Researcher: The target is a thioredoxin domain-containing protein from Paenibacillaceae.

Target sequence: MPLKEITEQELLQSLDSNQERQAVLFFTPMCGTCQVGERMLEVVEATGRSVPLYKLNINYAPKLREQWRIESVPGVAVMQGGELLHKEYAMRSVDHLFEYLREDKLYPV

Starting minibinder: GVREILRKRLGSKVSEEEVDEYARRLRRLLREGDKDRIFAAFAEIAILLVGEGLVSEENFNKLVDEFADNLSEEYIRMLKELAREMEEEYRRRQ

This is the structural model for those sequences.
Amino acid sequence: MPLKEITEQELLQSLDSNQERQAVLFFTPMCGTCQVGERMLEVVEATGRSVPLYKLNINYAPKLREQWRIESVPGVAVMQGGELLHKEYAMRSVDHLFEYLREDKLYPV
Amino acid sequence: GVREILRKRLGSKVSEEEVDEYARRLRRLLREGDKDRIFAAFAEIAILLVGEGLVSEENFNKLVDEFADNLSEEYIRMLKELAREMEEEYRRRQ
Repeated sequence: MPLKEITEQELLQSLDSNQERQAVLFFTPMCGTCQVGERMLEVVEATGRSVPLYKLNINYAPKLREQWRIESVPGVAVMQGGELLHKEYAMRSVDHLFEYLREDKLYPV
Repeated sequence: GVREILRKRLGSKVSEEEVDEYARRLRRLLREGDKDRIFAAFAEIAILLVGEGLVSEENFNKLVDEFADNLSEEYIRMLKELAREMEEEYRRRQ
């Protein structure tokens, strides 16, 4: 199933109201590596054991791009309540992606 | 063992070095027995190798069947559906 695309404003509103961990794939259209990365994340989502996953077109995310210093696409950001917990640009292994996206992952405080 | 199965099913378009790497990773995951991570490893093969035309859907499905005891029935169905989608996407690009 395709990842749900979210706008920057929808994500910012979610971060204010939602204290659960979630993750966002930053992408651009016509980016082949972004398409491969998205397919890998769709697999992670299909396990049913990941945090909620979304995608966000970085061209329309200037606030979060600057705030979290998203320097490349594809890039995955894991967050909780507005706090960035992890950034990942290495979209080379589905198993590695799952390791930090699983819902029972413990992040240092 | 695992390397022999991978060499057979991945075919000649996949280098010896790539087969060795997949074998090393898969052996580790099979020892750990985490079906979610084993599923993820096979899904990666479908995305990166079937999706680029290096491994056929048919050979991928045979590979999955070789490891059926290490996967759930649901994961097997999902892997085969994924491989079908990846081969279709590759064919559309040709």

Modeller: All structures and outcomes here are computed, so the verdicts reflect predicted interface quality rather than measured affinity.

Researcher: What does E44K+L48A do, in the binder's third helix?

Modeller: The predicted effect is strongly negative. In the start, Glu44 rests against target Ser93 and Val94 and hydrogen-bonds to the Val94 backbone, while Leu48 touches target Met40. The variant has no reliable placement, so either the charge reversal or the smaller hydrophobic side chain could be responsible.

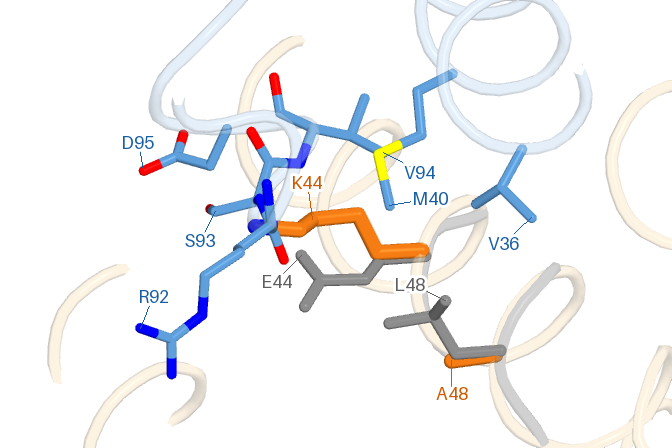
E44K+L48A laid onto the earlier pose near target Met40, Ser93 and Val94, with old side chains gray, new ones orange and target residues blue. Dashes in these pictures mark polar contacts in a single prediction; a bond that most other predictions lack is treated as absent in the text.

Researcher: And F39M+A40R, in the same helix?

Modeller: It is far inferior by the score. Binder Phe39 covers target Val43 and Thr47, whereas methionine reaches only Val43. The new Arg40 keeps alanine's contact with target Val94 and adds Phe98 and a salt bridge to Asp95, but binder Glu44 loses its backbone hydrogen bond. The added charge pair apparently cannot offset the losses.

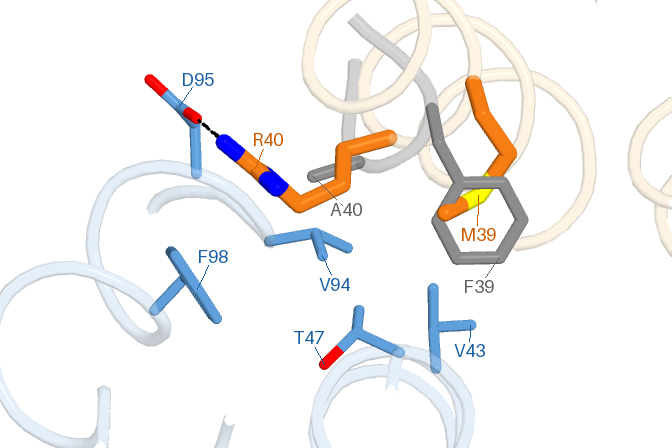
F39M+A40R with target Val43, Thr47, Val94, Asp95 and Phe98.

Researcher: How does R25S+Y75R fare, in the second and fifth helices?

Modeller: It is predicted to diminish binding. Binder Arg25 and Tyr75 only graze target Ser93 and Thr47, respectively. Ser25 makes no lasting contact, and Arg75 hydrogen-bonds to the backbone of target Ala46, which loses its packing against binder Met78. With contacts both gained and lost, the cause is unclear.

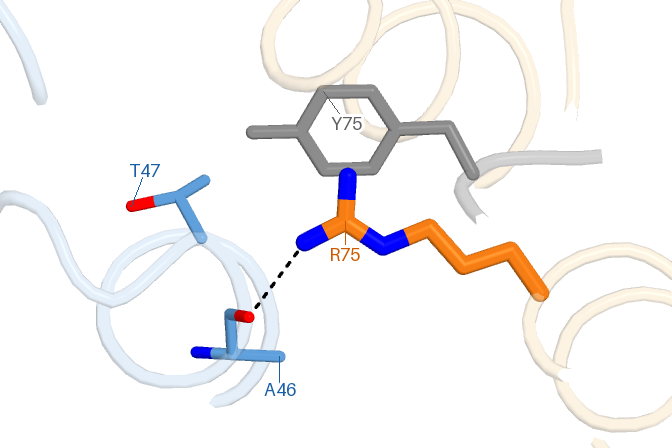
Y75R beside target Ala46 and Thr47.

Researcher: What about D36K+Y75N?

Modeller: That pair has a large negative predicted effect. Binder Asp36 packs against target Arg49 and Phe98 and forms a salt bridge with the arginine. Lysine instead hydrogen-bonds to the backbone of target Thr47, while Asn75 stays clear of the target. Binder Phe39 and Ala40 also lose their packing, which suggests a disturbance of the hydrophobic centre.

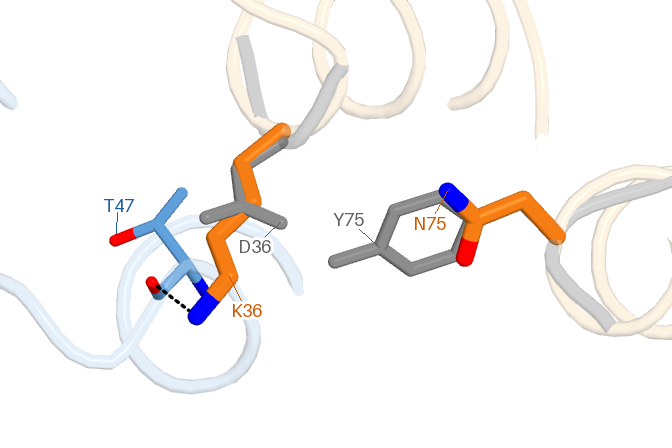
D36K+Y75N near target Thr47, with the old binder laid onto the new pose.

Researcher: The next round has R37K+F39R.

Modeller: Predicted binding falls sharply, and no dependable pose emerges. Binder Arg37 originally pairs with target Asp95 and leans on Phe98, and lysine at least preserves its charge. Replacing binder Phe39 puts a charge where a ring meets target Val43 and Thr47. That seems the harsher change, though the two are not separated.

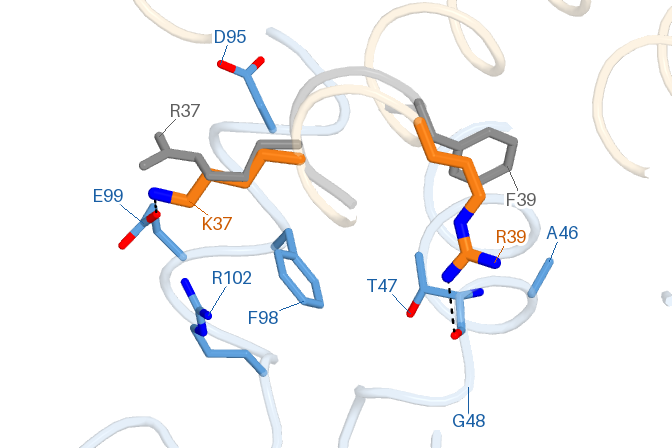
R37K+F39R with target Thr47, Asp95, Phe98 and neighbours.

Researcher: What happens with A41V+A43G, both in the third helix?

Modeller: The predicted effect is positive, and this becomes the parent sequence. Binder Val41 reaches target Asp95, which alanine does not, while Gly43 gives up most of the old contact with target Val43. Binder Phe39 gains target Ala46 as Met78 loses it, and binder Arg25 takes over the Asp95 salt bridge from Arg37. Removing a methyl group may let the helices settle differently, but neither replacement can take sole credit.

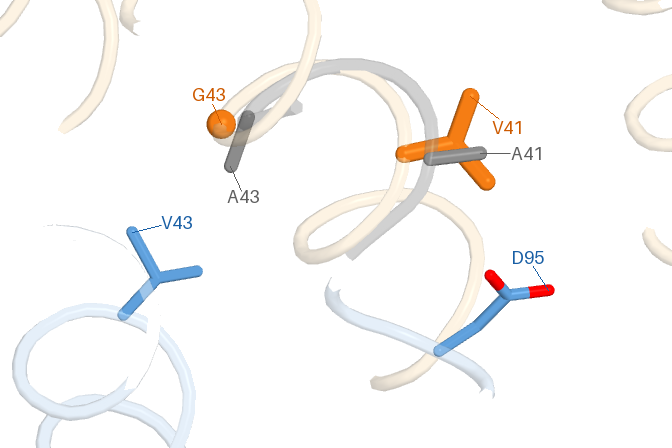
A41V+A43G with target Val43 and Asp95.

Researcher: On that parent, what does A40M+F42L give?

Modeller: A design that is superior by the score, so both replacements carry forward. Binder Ala40 touches only target Val94 and Asp95. Methionine spreads over target Val43, Val44, Thr47, Val94 and Phe98, a largely nonpolar patch suited to a flexible hydrophobic chain. That is the likelier source of the gain, since binder position 42 has no stable target contact before or after, although an indirect contribution is possible.

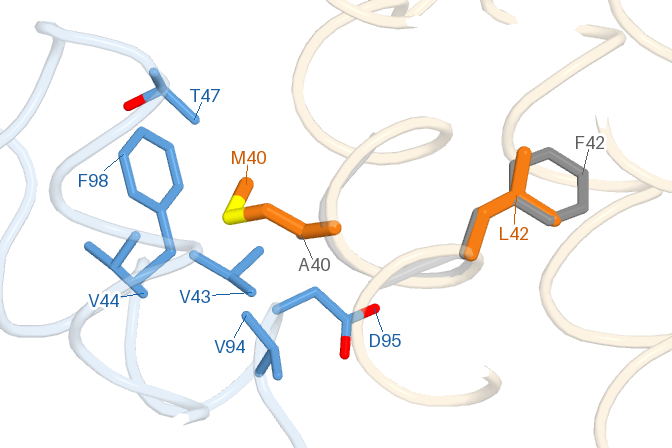
A40M+F42L with target Val43, Val44, Thr47, Val94, Asp95 and Phe98.

Researcher: And M40W+E44S?

Modeller: It is predicted to diminish binding greatly. Binder Trp40 still covers much of the patch, trading target Val44 for Arg49 and Asp95. Ser44 retains the hydrogen bond to the target Val94 backbone but loses glutamate's packing on that residue. The rigid indole may fit less well than methionine, though serine could share the blame.

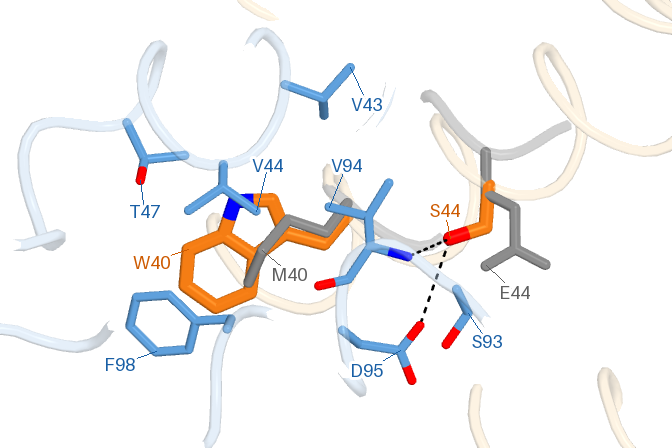
M40W+E44S with target Val43, Thr47, Ser93, Val94, Phe98 and neighbours.

Researcher: What if two acids become amides, with D36Q+E85Q?

Modeller: The predicted effect is about neutral, and the parent sequence stays. Binder Gln36 exchanges the salt bridge to target Arg49 for packing on Arg49 and Thr47. In the fifth helix, Gln85 exchanges the bridge to target Arg39 for a hydrogen bond and packing. Neutral polar groups seem able to stand in for these charges.

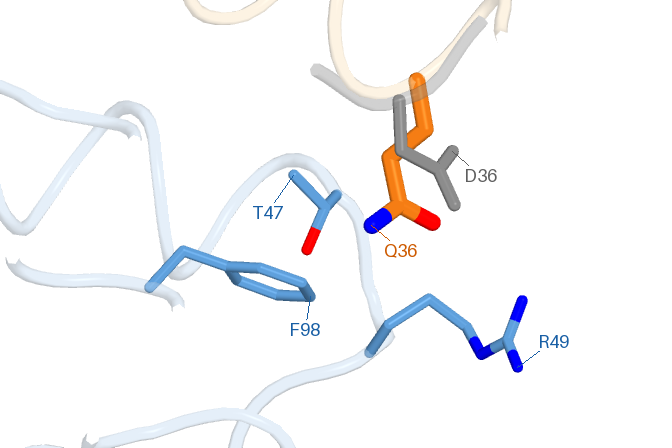
D36Q with target Thr47, Arg49 and Phe98.

Researcher: How about D36Q+E44V?

Modeller: This is far inferior by the score, with no credible pose. Binder Asp36 gives up the charge that pairs with target Arg49, but that replacement is tolerated in the previous round, so suspicion falls on Val44. Unlike glutamate, its side chain cannot hydrogen-bond to the target Val94 backbone.

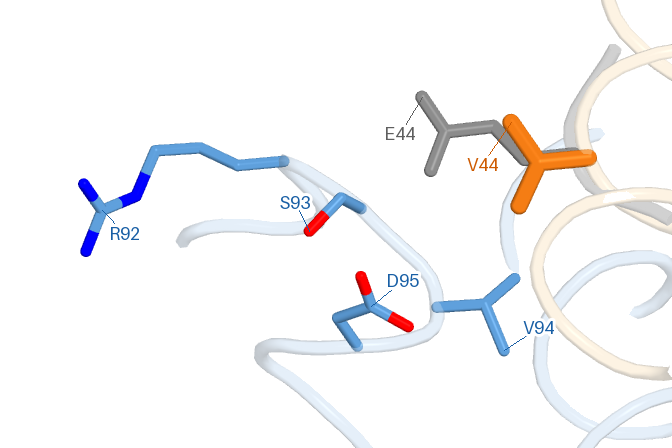
E44V with target Arg92, Ser93, Val94 and Asp95.

Researcher: What comes of I47W+Y75F?

Modeller: A steep drop in predicted binding. In the parent sequence, Ile47 sits against target Arg39 and Met40, and Tyr75 against target Thr47. The variant cannot be placed with confidence. Tryptophan may be too bulky for isoleucine's site, although losing the tyrosine hydroxyl could also matter.

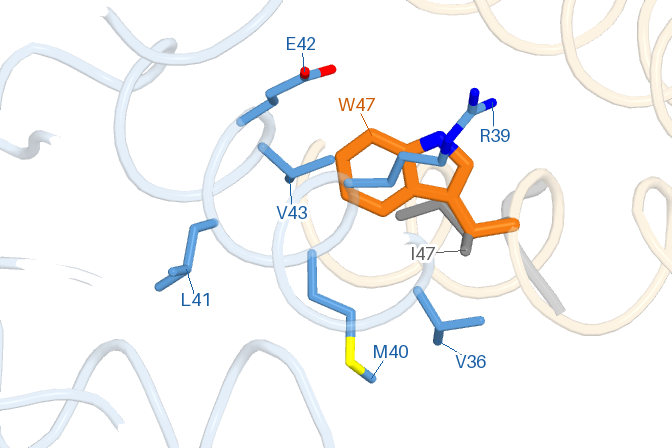
I47W with target Arg39, Met40, Val43 and neighbours.

Researcher: And R37Y+L48V?

Modeller: Predicted binding is essentially unchanged, so neither is kept. Binder Arg37 now touches target Phe98 and bridges to Glu99, but lies near the like-charged Arg102. Tyrosine keeps Phe98, adds Asp95 and hydrogen-bonds to Glu99 without that repulsion. Meanwhile, the shorter binder Val48 only brushes target Met40. Both may be harmless, or a gain may cancel a loss.

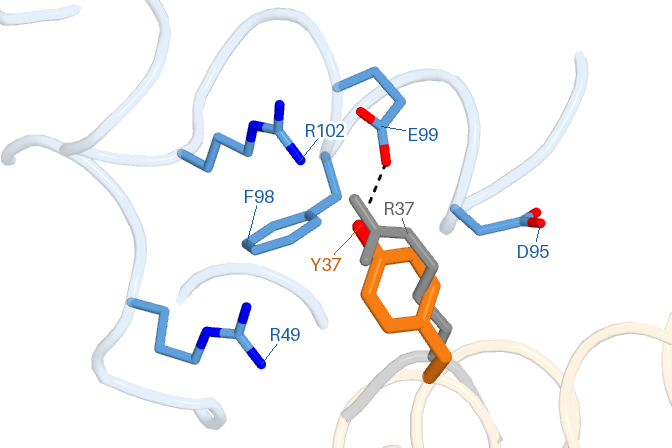
R37Y with target Asp95, Phe98, Glu99, Arg102 and Arg49.

Researcher: What does the round with R25E+I47E show?

Modeller: The predicted effect is heavily negative, leaving no trustworthy pose. Binder Glu25 puts an acid where arginine pairs with target Asp95, and Glu47 puts one where isoleucine packs on target Arg39 and Met40. Repulsion at the first site and lost hydrophobic packing at the second are both plausible causes.

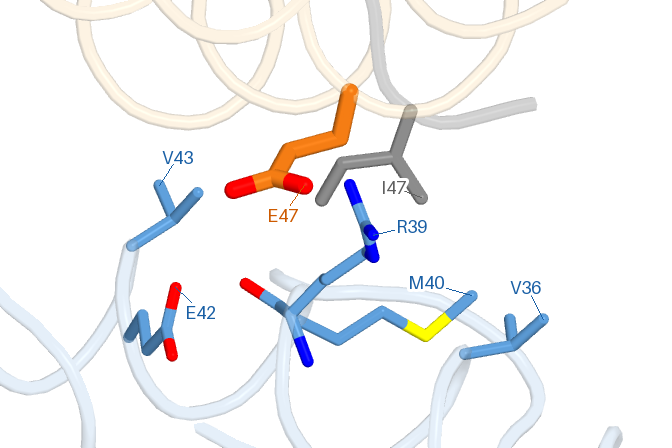
I47E with target Arg39, Met40, Glu42 and neighbours.

Researcher: Then I47F+E85Q?

Modeller: It scores as much inferior to the parent sequence. Binder Phe47 keeps isoleucine's contact with target Arg39 but leaves Met40 for Glu42 and Val43. Binder Leu48 also loses target Met40, and Gln85 no longer holds target Arg39. Since E85Q is tolerated alongside D36Q, the ring's shape is the likelier problem.

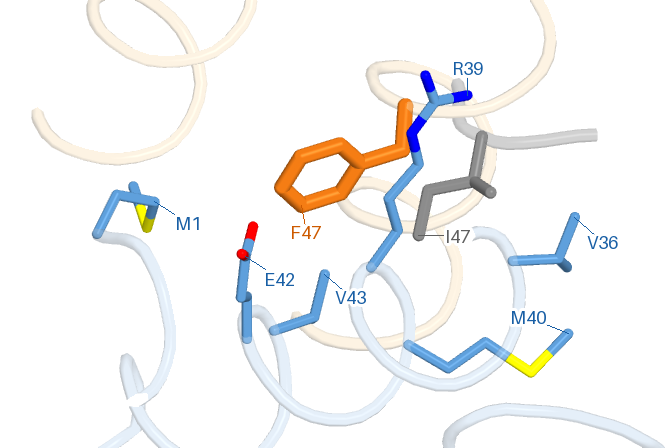
I47F with target Arg39, Met40, Glu42, Val43 and neighbours.

Researcher: How does D36W+G43I turn out?

Modeller: It is predicted to diminish binding severely. Binder Trp36 swaps the salt bridge for packing on target Thr47, Arg49 and Phe98. Ile43 presses on target Val43, Ala46 and Thr47, where glycine hardly makes contact. The pose moves, and binder Phe39 loses target Val43, so the added bulk may be displacing a better fit.

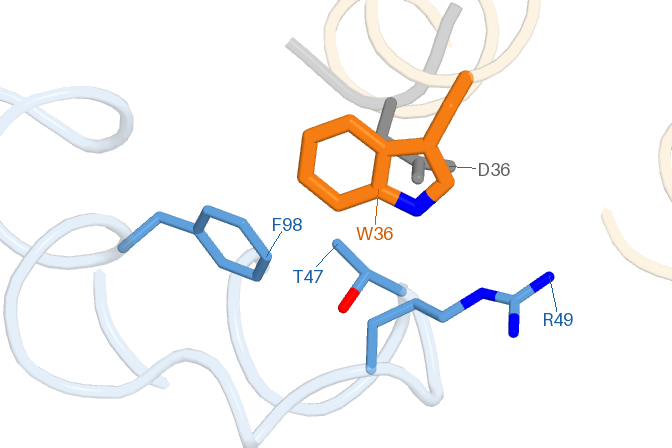
D36W with target Thr47, Arg49 and Phe98.

Researcher: What about L29Y+E44T, in the second and third helices?

Modeller: This pair is predicted to boost binding and becomes the parent sequence. Binder Leu29 has no lasting target contact, but tyrosine packs on and hydrogen-bonds to target Asp95. Thr44 keeps the target Ser93 contact and Val94 backbone bond while removing glutamate's negative charge near Asp95. Binder Arg25 adds a hydrogen bond to target Ser93, though binder Met40 loses target Val43 and Val44. Better polar complementarity around Asp95 may explain the gain, with either replacement contributing.

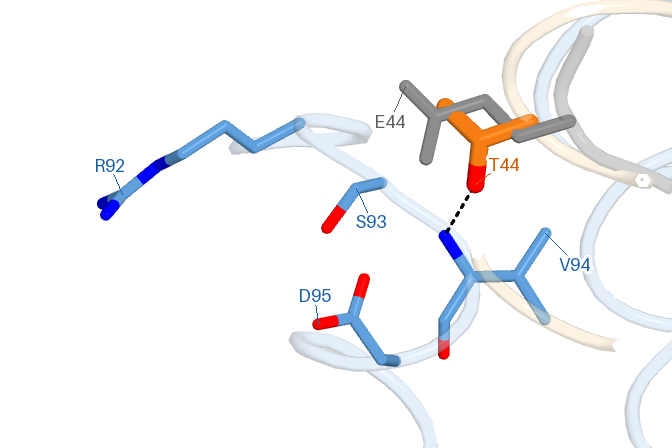
E44T with target Arg92, Ser93, Val94 and Asp95.

Researcher: And R25Y+R37Y on that parent?

Modeller: The score is about level, and the parent sequence stands. Binder Tyr25 merely skims target Asp95, giving up arginine's salt bridge and its hydrogen bond to Ser93. Tyr37 again packs on target Asp95 and Phe98 and hydrogen-bonds to Glu99 in place of a salt bridge. Neither arginine appears indispensable in this combination.

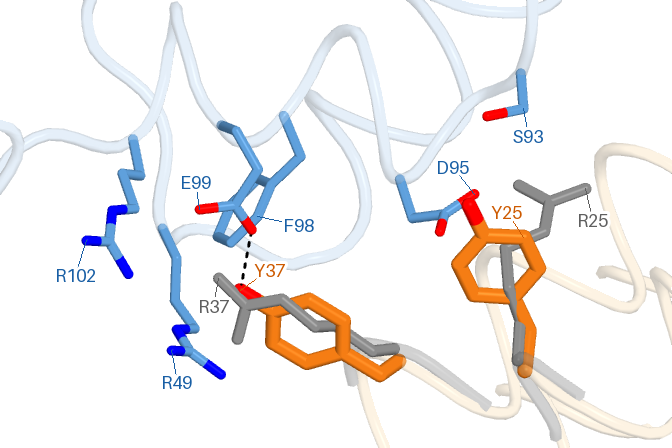
R25Y+R37Y with target Ser93, Asp95, Phe98, Glu99 and neighbours.

Researcher: What is the result of D36E+F39D?

Modeller: The predicted effect is negative. Binder Glu36 preserves the salt bridge to target Arg49 and adds contact with Thr47. Binder Asp39, however, scarcely reaches target Val43, where phenylalanine covers Val43, Ala46 and Thr47. Losing that nonpolar cover probably explains the decline, consistent with the methionine and arginine variants there.

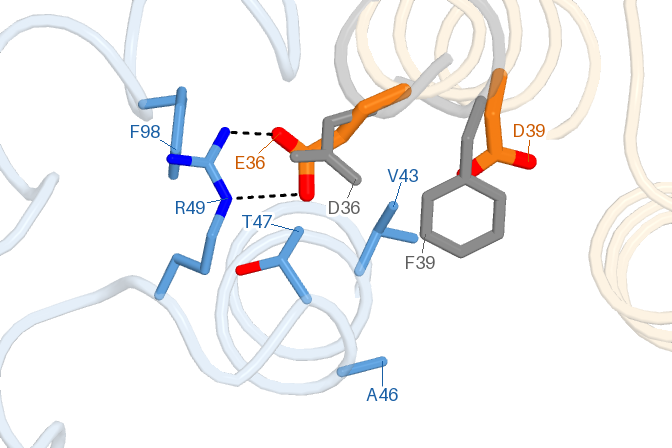
D36E+F39D with target Val43, Ala46, Thr47, Arg49 and Phe98.

Researcher: And I47T+E89I?

Modeller: It is inferior by the score. Binder Thr47 still contacts target Arg39 and Met40, but offers less hydrophobic surface. In the fifth helix, Ile89 loses glutamate's salt bridge to target Arg39 and only grazes Gln35. Binder Tyr29 also stops packing on target Asp95. Either replacement could account for the loss.

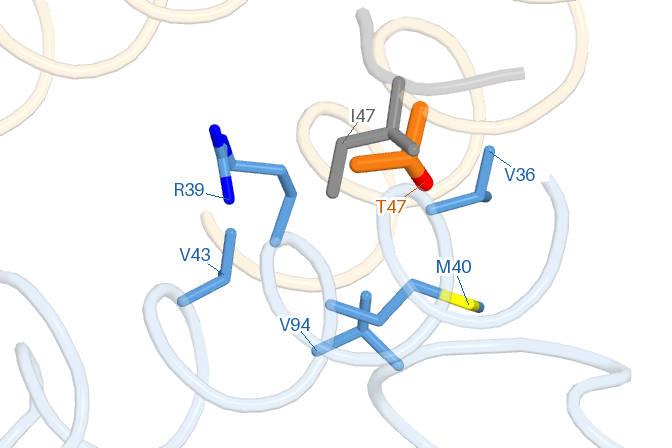
I47T with target Arg39, Met40, Val43 and neighbours.

Researcher: Which design is best overall?

Modeller: The one carrying L29Y+A40M+A41V+F42L+A43G+E44T. It is far superior to the start by the score, with a confidently predicted interface.

Final sequence: GVREILRKRLGSKVSEEEVDEYARRLRRYLREGDKDRIFMVLGTIAILLVGEGLVSEENFNKLVDEFADNLSEEYIRMLKELAREMEEEYRRRQ

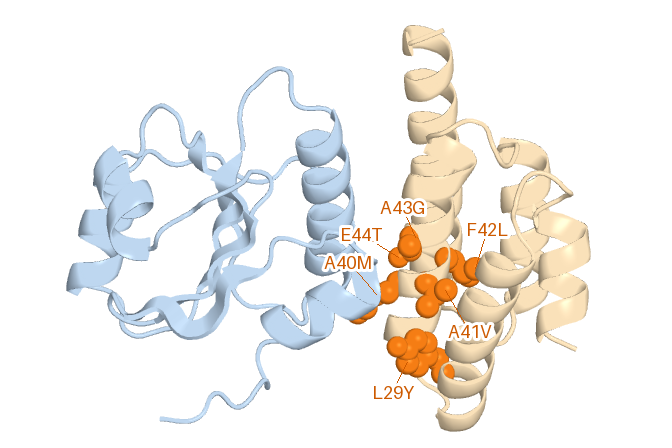
The whole final complex, with the target pale blue, the binder pale orange and side chains that differ from the start as orange spheres.

Researcher: So what does this target want from a binder?

Modeller: The predictions favor a well-fitted hydrophobic face on the binder's third helix. Phe39 covers target Val43, Ala46 and Thr47; Met40 lies on target Val94, Asp95 and Phe98; and Ile47 and Leu48 meet target Met40. Binder position 43 does best as glycine, introduced together with Val41.

Around that face, they favor polar partners: binder Thr44 for the target Val94 backbone, binder Tyr29 and Arg25 for target Asp95, and binder Glu85 and Glu89 for target Arg39. The rim allows some freedom, with glutamine tolerated at binder positions 36 and 85 and tyrosine at 25 and 37 in certain pairings.

They argue against replacing binder Phe39 or Ile47, against arginine or tryptophan at 40, lysine or valine at 44, and added bulk at 43. Because replacements come in pairs, these preferences are inferences, but extra contacts repeatedly fail to help when the central packing is disturbed.